# Mutating an antibody Fv against UPF0250 protein BPP0168

The target is UPF0250 protein BPP0168, from Burkholderiales.

Target sequence (residues unprefixed): MHNIPPEESLIEYPSDFPIKVMGKQHPEFAQTLTEVVLQFDPAFDPASVEMRPSKGGNYMGLTFTVRATSREQLDSLYRALHGHPMVSIVL

Starting Fv (heavy chain H:, light chain L:, each numbered sequentially): VH: EVQLVQSGAEVKKPGSSVKVSCKASGYNLELYAISWVRQAPGQGLEWMGEIFPLFDETYYAQKFQGRVTITADESTSTAYMELSSLRSEDTAVYYCARRQDNSGVFAYWGQGTLVTVSS VL: NFMLTQPHSVSESPGKTVTISCTRSSGSIGSGYVQWYQQRPGSAPTTVIYRYNERFSGVPDRFSGSIDSSSNSASLTISGLKTEDEADYYCQSYDYFTRGAVFGGGTKLTVL

Co-folded model of the target and the binder:
Amino acid sequence: MHNIPPEESLIEYPSDFPIKVMGKQHPEFAQTLTEVVLQFDPAFDPASVEMRPSKGGNYMGLTFTVRATSREQLDSLYRALHGHPMVSIVL
Amino acid sequence: EVQLVQSGAEVKKPGSSVKVSCKASGYNLELYAISWVRQAPGQGLEWMGEIFPLFDETYYAQKFQGRVTITADESTSTAYMELSSLRSEDTAVYYCARRQDNSGVFAYWGQGTLVTVSS
Amino acid sequence: NFMLTQPHSVSESPGKTVTISCTRSSGSIGSGYVQWYQQRPGSAPTTVIYRYNERFSGVPDRFSGSIDSSSNSASLTISGLKTEDEADYYCQSYDYFTRGAVFGGGTKLTVL
Repeated sequence: MHNIPPEESLIEYPSDFPIKVMGKQHPEFAQTLTEVVLQFDPAFDPASVEMRPSKGGNYMGLTFTVRATSREQLDSLYRALHGHPMVSIVL
Repeated sequence: EVQLVQSGAEVKKPGSSVKVSCKASGYNLELYAISWVRQAPGQGLEWMGEIFPLFDETYYAQKFQGRVTITADESTSTAYMELSSLRSEDTAVYYCARRQDNSGVFAYWGQGTLVTVSS
Repeated sequence: NFMLTQPHSVSESPGKTVTISCTRSSGSIGSGYVQWYQQRPGSAPTTVIYRYNERFSGVPDRFSGSIDSSSNSASLTISGLKTEDEADYYCQSYDYFTRGAVFGGGTKLTVL
């Protein structure tokens, strides 16, 4: 297999970067995770959160379109979401 | 408990297409991303792409963009990978694999499907 | 995309310790978790280590993982080698920016 020359991330900064978060349905799921996002993107608009319930209704998928300002800021946000007890997967 | 069971081996001619199935049991297919990974004889593992049914999203490795289509049918709990314009270098074992969590780890793998492309 | 480079083969005697490296070509090794898989001939891979250093369920504690930011690498360490450990080992990382998985080239471990 030919090696493809290394490339850095294709994401330019600043940019709007969609982050997908999924967990069990809970009345405060969207609000709680939005508060996490606001710690890393204080200008984030909570009204912009997209929500997709699972077909059976037991799970919720959230999309946060955040203003990503650096790889470090984005990695820190992913770590915070990753460690959150309500979160099953971050995409 | 969690199982991924793939369709049987296939022999194909160059220029044709193959569609491999991956039937999931023991969990809700909607909630986890399913990736497809292939392994040519004597070679390493190569990620092809994935689908995350909850978000109705698919992602493809650049190498396969335009030739691979990954789909999921939640009613039958089955994911599919279709590879078109087959060449001899597409001869490989094709695996489906489920991403477990936000680490990106593949916790469960199908048994593999050998696709042989020969003239 | 980045690449993950592994040695093609390593060997060591039963009871000894072996370390398999996984070096990331661009971007930090700390920017995406590293997983390790074991694969025996004719079988699908199975998970050994995930999140750099967490053992998957049922994996003996003689398997361990680590990272070294100065060499931009992750390592799988197997102590107390057994003949049953003879297999191919792959590292893997997932890049959330490009939304794809990257596998290392694989390492054949021989126990002799």

Every structure and binding effect described here is a computational prediction, not a measurement.

## Round 1

Problem: Is the H:N102Q, L:F97Y variant a weaker or stronger partner for the target?

Solution: Neither, by prediction. H:Q102 exchanges contacts with H82 and I89 for packing against Y78 and a backbone hydrogen bond with V90. L:Y97 hydrogen-bonds to R71 but leaves F17. These trades may cancel out, and the starting design remains the parent.

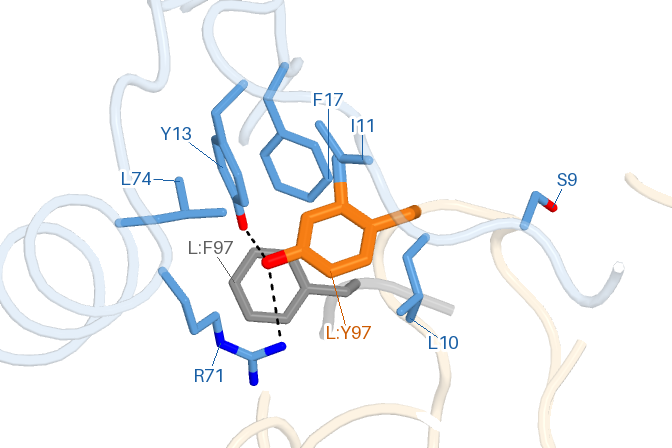
L:F97Y near I11, R71 and L74, with the old side chain gray, the new one orange and target residues blue. Only one of the repeated predictions is pictured each time, with dashes for its possible hydrogen bonds; the description keeps to bonds found in a majority of the models.

## Round 2

Problem: Does combining H:E30A, L:Y96H and L:F97L improve binding?

Solution: No, predicted binding is far worse. In the parent, H:E30 meets S54 and K55, L:Y96 rests on Y78, and L:F97 nestles among I11, F17, R71 and L74. Smaller side chains may underfill these sites, but the variant cannot be placed reliably.

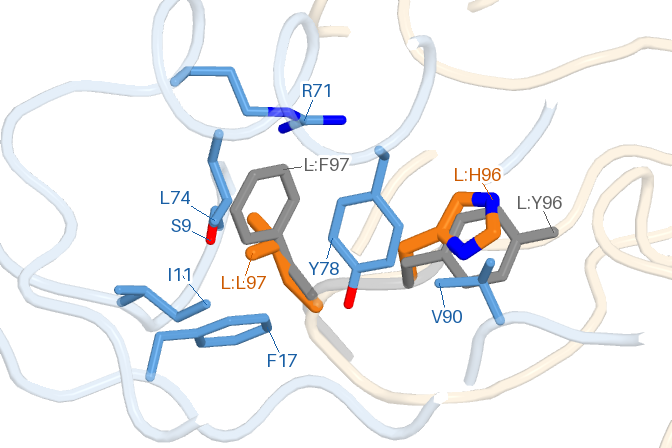
L:F97L and L:Y96H near F17, L74 and Y78, with the variant overlaid on the parent's pose.

## Round 3

Problem: Evaluate H:L31W with L:Y33H: better binder, worse binder, or equivalent?

Solution: A far worse binder, as modelled. The parent's H:L31 touches M22 and Y59, and L:Y33 touches H82. Tryptophan may be too bulky here, though the variant's pose is too uncertain to tell.

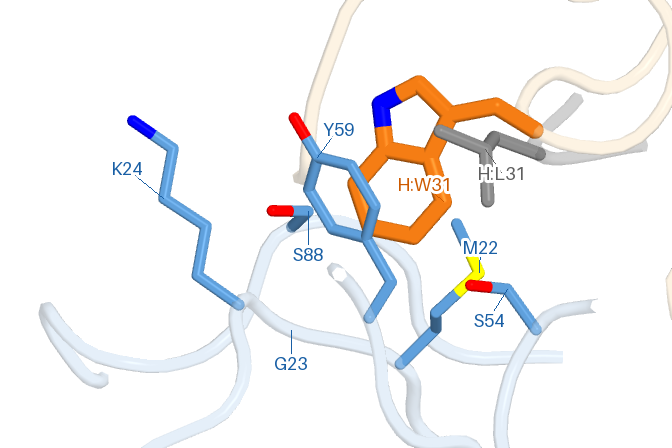
H:L31W beside M22 and Y59.

## Round 4

Problem: Do H:D101T and L:D95M make a weaker or stronger partner?

Solution: Weaker, by prediction. Both aspartates only grazed the target. H:T101 now lies against I89, while L:M95 merely brushes E8. The Fv shifts, losing the H82 contacts of H:N102 and L:Y33, which may outweigh a new salt bridge between L:R24 and E8.

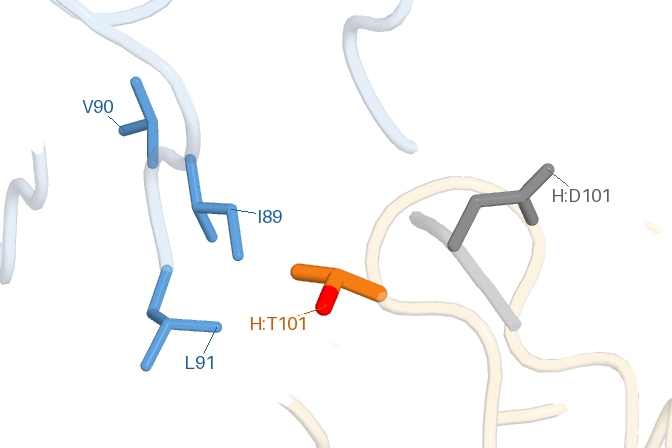
H:D101T near I89, with the parent overlaid on the new pose.

## Round 5

Problem: Does L:G30D with L:F97Y improve binding?

Solution: Yes, computed binding improves. Where glycine had no stable contact, L:D30 forms a salt bridge with R79. L:Y97 keeps phenylalanine's packing and adds hydrogen bonds to R71 and D75, plausibly suiting a hydrophobic patch with a charged rim. Neither mutation is tested alone, and both enter the new parent.

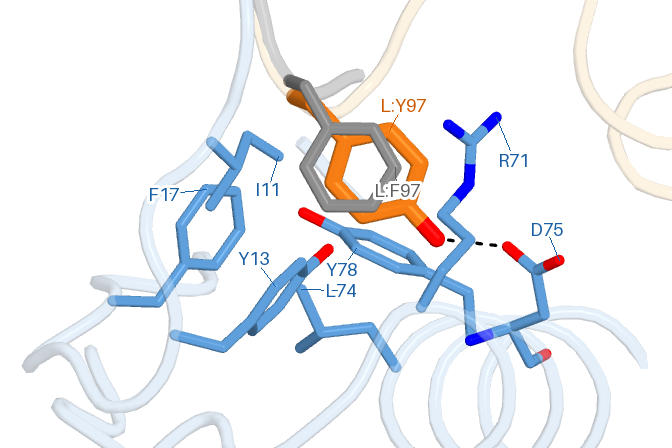
L:F97Y among F17, R71, L74 and D75.

## Round 6

Problem: Evaluate H:E30N, L:D30E and L:Y97W together: better, worse, or equivalent?

Solution: Far worse, by prediction. The mutations alter the residues that hold the K55 backbone, R79 and the patch around L74, respectively. Tryptophan might overfill that patch, but without a dependable pose the cause stays open.

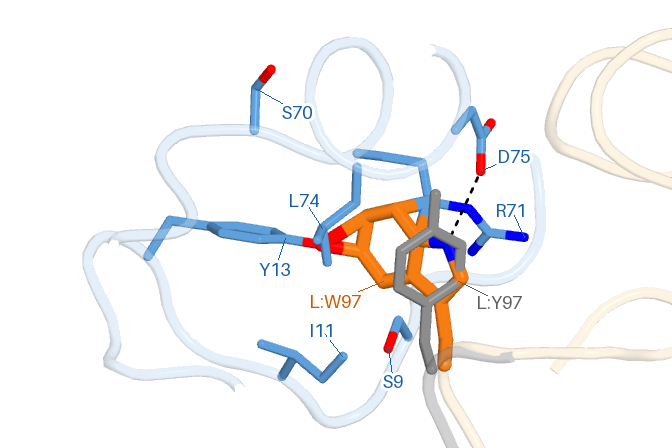
L:Y97W near I11, R71 and L74.

## Round 7

Problem: Is the H:N102S, L:N53S variant a weaker or stronger partner?

Solution: Apparently neither, in the model. H:S102 gives up I89 but preserves the hydrogen bonds to the backbones of H82 and S88, so a smaller polar residue seems sufficient. Neither L:N53 nor L:S53 consistently reaches the target. The parent stays.

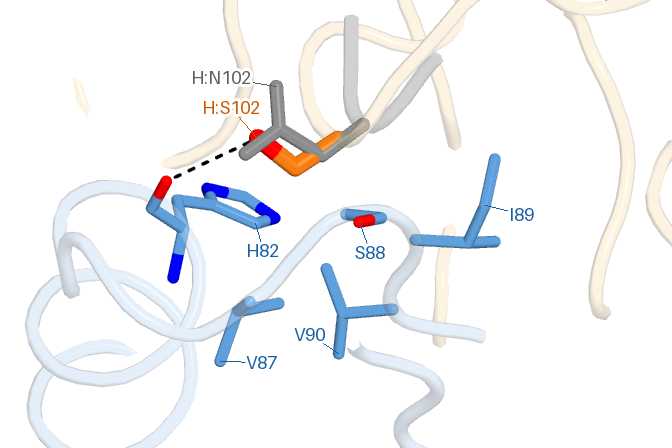
H:N102S beside H82, S88 and I89.

## Round 8

Problem: Does combining H:I34L, L:Y97F and L:R99K improve binding?

Solution: No, the predicted effect is roughly neutral. L:F97 retains its packing but loses the hydrogen bonds to R71 and D75. L:K99 still bonds to the P18 backbone and adds bonds to Y78 and the L91 backbone, perhaps compensating. H:I34L has no lasting contact before or after. The parent is unchanged.

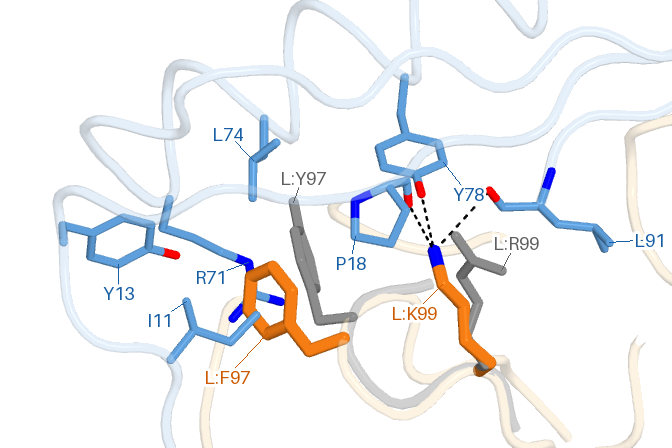
L:Y97F and L:R99K with P18, R71, Y78 and L91.

## Round 9

Problem: Evaluate H:F55V with L:R99V: better, worse, or equivalent?

Solution: Far worse, as computed. H:F55 covered K20, M22, G61 and L91, whereas valine offers only a backbone hydrogen bond to R52. L:V99 loses arginine's hold on P18 and L91. Valine is probably too short at one or both sites.

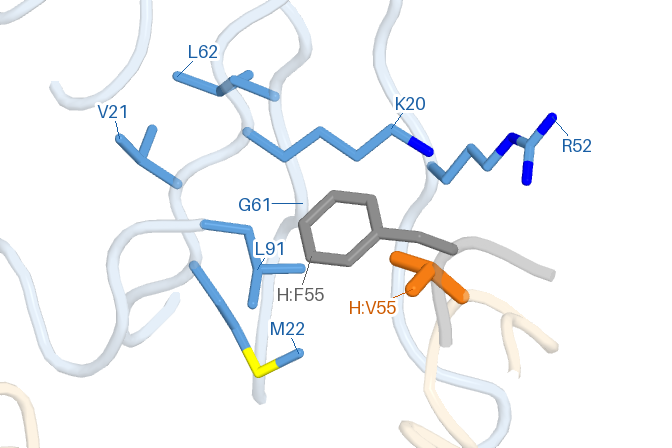
H:F55V near K20, M22, R52 and G61.

## Round 10

Problem: Do H:L31W and L:R99I make a weaker or stronger partner?

Solution: Much weaker, by prediction. The pose shifts, H:W31 keeps Y59 but loses M22, and L:I99 lets go of P18 and L91. Isoleucine's side chain cannot donate the hydrogen bond that arginine and lysine give P18, although either mutation could be responsible.

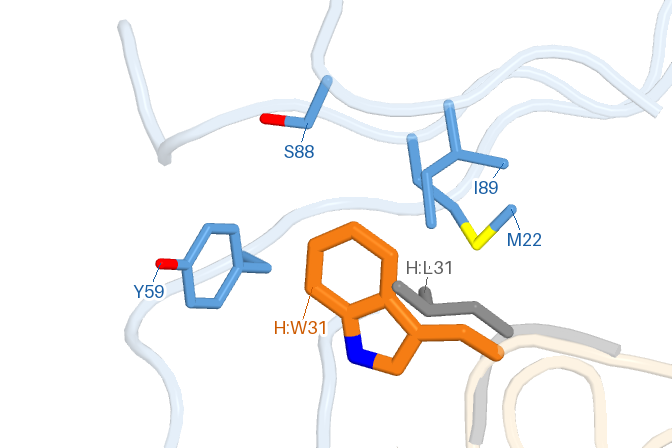
H:L31W near M22 and Y59, with the parent overlaid on the new pose.

## Round 11

Problem: Does combining H:F55Y, L:S31K and L:Y96L improve binding?

Solution: No, it makes modelled binding far worse. H:Y55 bonds to the L62 backbone but leaves M22 and L91. L:K31 loses serine's hydrogen bond to D75, and L:L96 keeps Y78 but drops H82. The salt bridge from L:D30 to R79 also breaks. Lysine may be unwelcome beside a helix bearing R71 and R79.

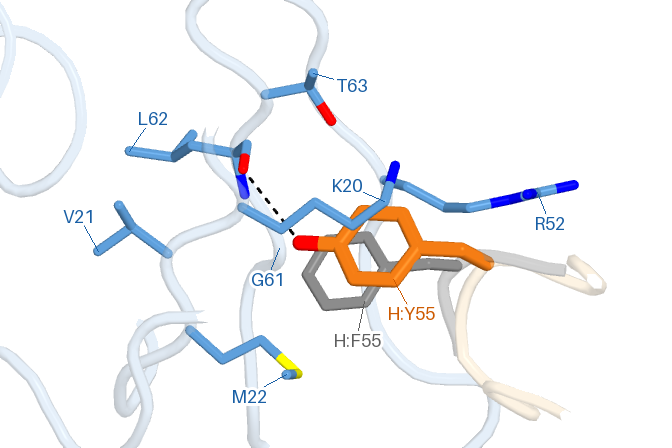
H:F55Y near K20, M22 and L62.

## Round 12

Problem: Evaluate H:Q100E with L:T98I: better, worse, or equivalent?

Solution: A better binder, by prediction. L:I98 makes a hydrophobic contact with L10 that threonine lacked, while neither H:Q100 nor H:E100 steadily touches the target. H:N102 loses its bonds to H82 and S88, and L:D30 its salt bridge, so the contacts explain the gain poorly. Both mutations join the parent.

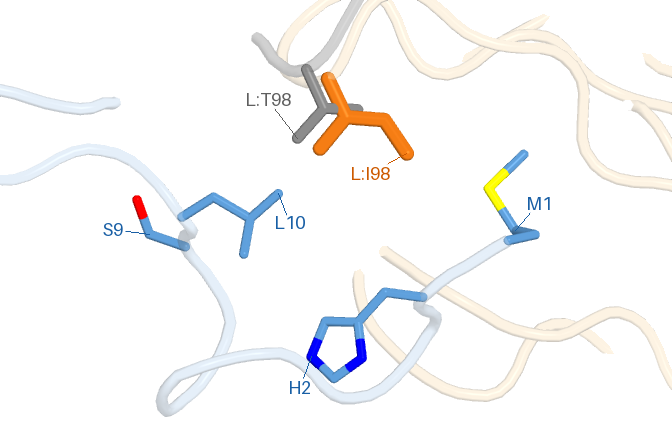
L:T98I beside S9 and L10.

## Round 13

Problem: Is the H:F52L, H:N102S, H:S103R variant a weaker or stronger partner?

Solution: Stronger, the model suggests. In a shifted pose, H:L52 keeps L91 but releases M22 and I89. H:S102 leaves I89 to settle against Y78, V90 and L91, hydrogen-bonding to H82 and V90. H:R103 reaches H82 from a previously idle position, and H:Y32 picks up I89. Smaller residues may let the loops reseat, but H:N102S was part of a neutral variant earlier, so credit goes to the combination, which becomes the parent.

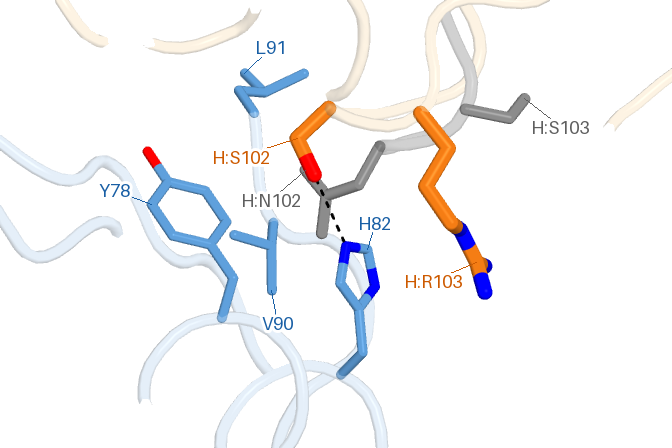
H:N102S and H:S103R near Y78, H82 and V90, with the previous parent overlaid on the new pose.

## Round 14

Problem: Does H:E57D with H:Y59H improve binding?

Solution: No, binding is predicted to be far worse. H:D57 touches K20 without glutamate's salt bridge, plausibly because it is one carbon shorter. H:H59 loses tyrosine's faint contact with K20, and the Fv shifts, bringing L:R24 near the similarly charged R71.

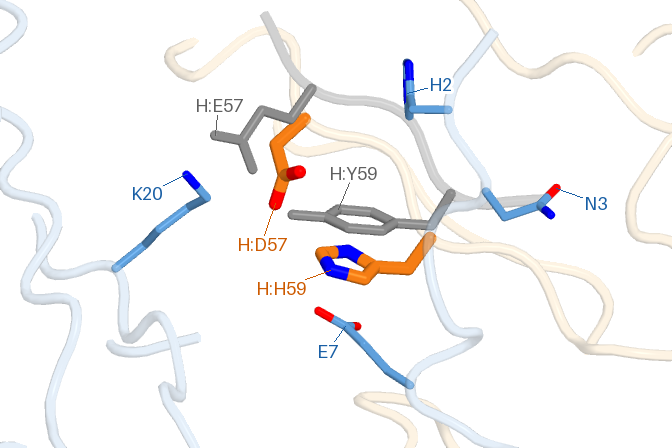
H:E57D and H:Y59H near E7 and K20.

## Round 15

Problem: Evaluate H:L54V with L:Y96W: better, worse, or equivalent?

Solution: Far worse, as modelled. H:V54 retains M22 and S54. L:W96 stays against L74 and Y78 but loses F17 and tyrosine's hydrogen bonding to D75. The pose moves, separating H:Y32 from I89 and H:S102 from Y78. The larger ring is the likelier cause, though it is not tested alone.

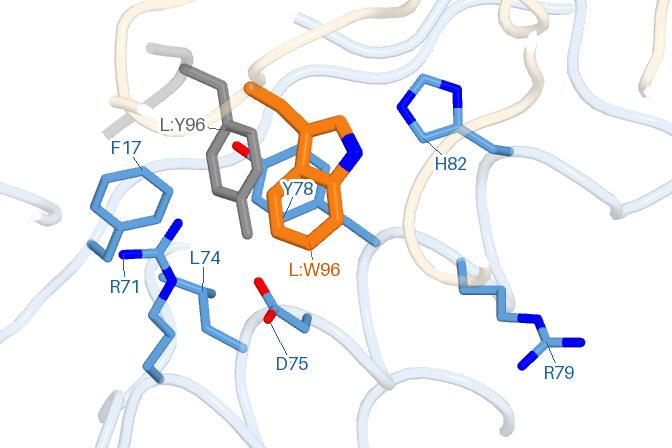
L:Y96W among F17, L74, D75 and Y78.

## What the target wants from a binder

The best design comes from round 13 and is predicted to bind far better than the start. It carries H:F52L, H:Q100E, H:N102S, H:S103R, L:G30D, L:F97Y and L:T98I.

Final sequence: VH: EVQLVQSGAEVKKPGSSVKVSCKASGYNLELYAISWVRQAPGQGLEWMGEILPLFDETYYAQKFQGRVTITADESTSTAYMELSSLRSEDTAVYYCARREDSRGVFAYWGQGTLVTVSS VL: NFMLTQPHSVSESPGKTVTISCTRSSGSIDSGYVQWYQQRPGSAPTTVIYRYNERFSGVPDRFSGSIDSSSNSASLTISGLKTEDEADYYCQSYDYYIRGAVFGGGTKLTVL

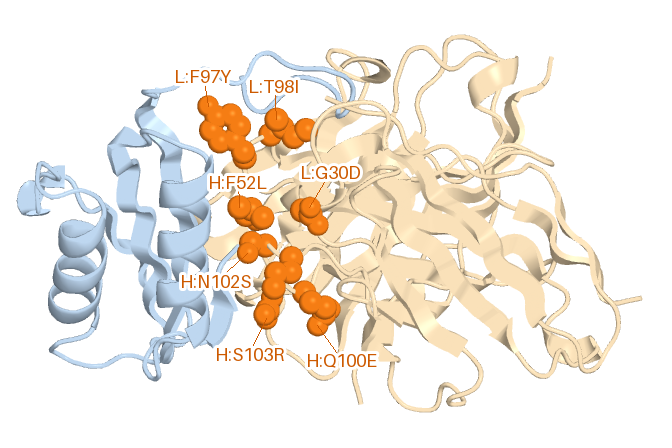
The whole final complex, with the target pale blue, the binder pale orange and the mutated side chains as orange spheres.

Because mutations always come in groups, preferences at single positions are inferences. On the target's strands, the predictions favor hydrophobic cover from H:L31, H:L54 and H:F55, with H:E57 long enough to pair with K20. Around F17 and the helix at L74, they favor single aromatic rings: L:Y96, and either L:Y97 or L:F97. Near H82 and the C-terminus, they favor small, polar H:S102 together with H:L52 and H:R103, plus a long hydrogen-bond donor, L:R99 or L:K99.

The predictions argue against variants that put tryptophan in place of H:L31, L:Y96 or L:Y97, shorten H:E30 or H:E57, swap H:F55 for valine or tyrosine, or replace L:R99 with a branched hydrophobic residue.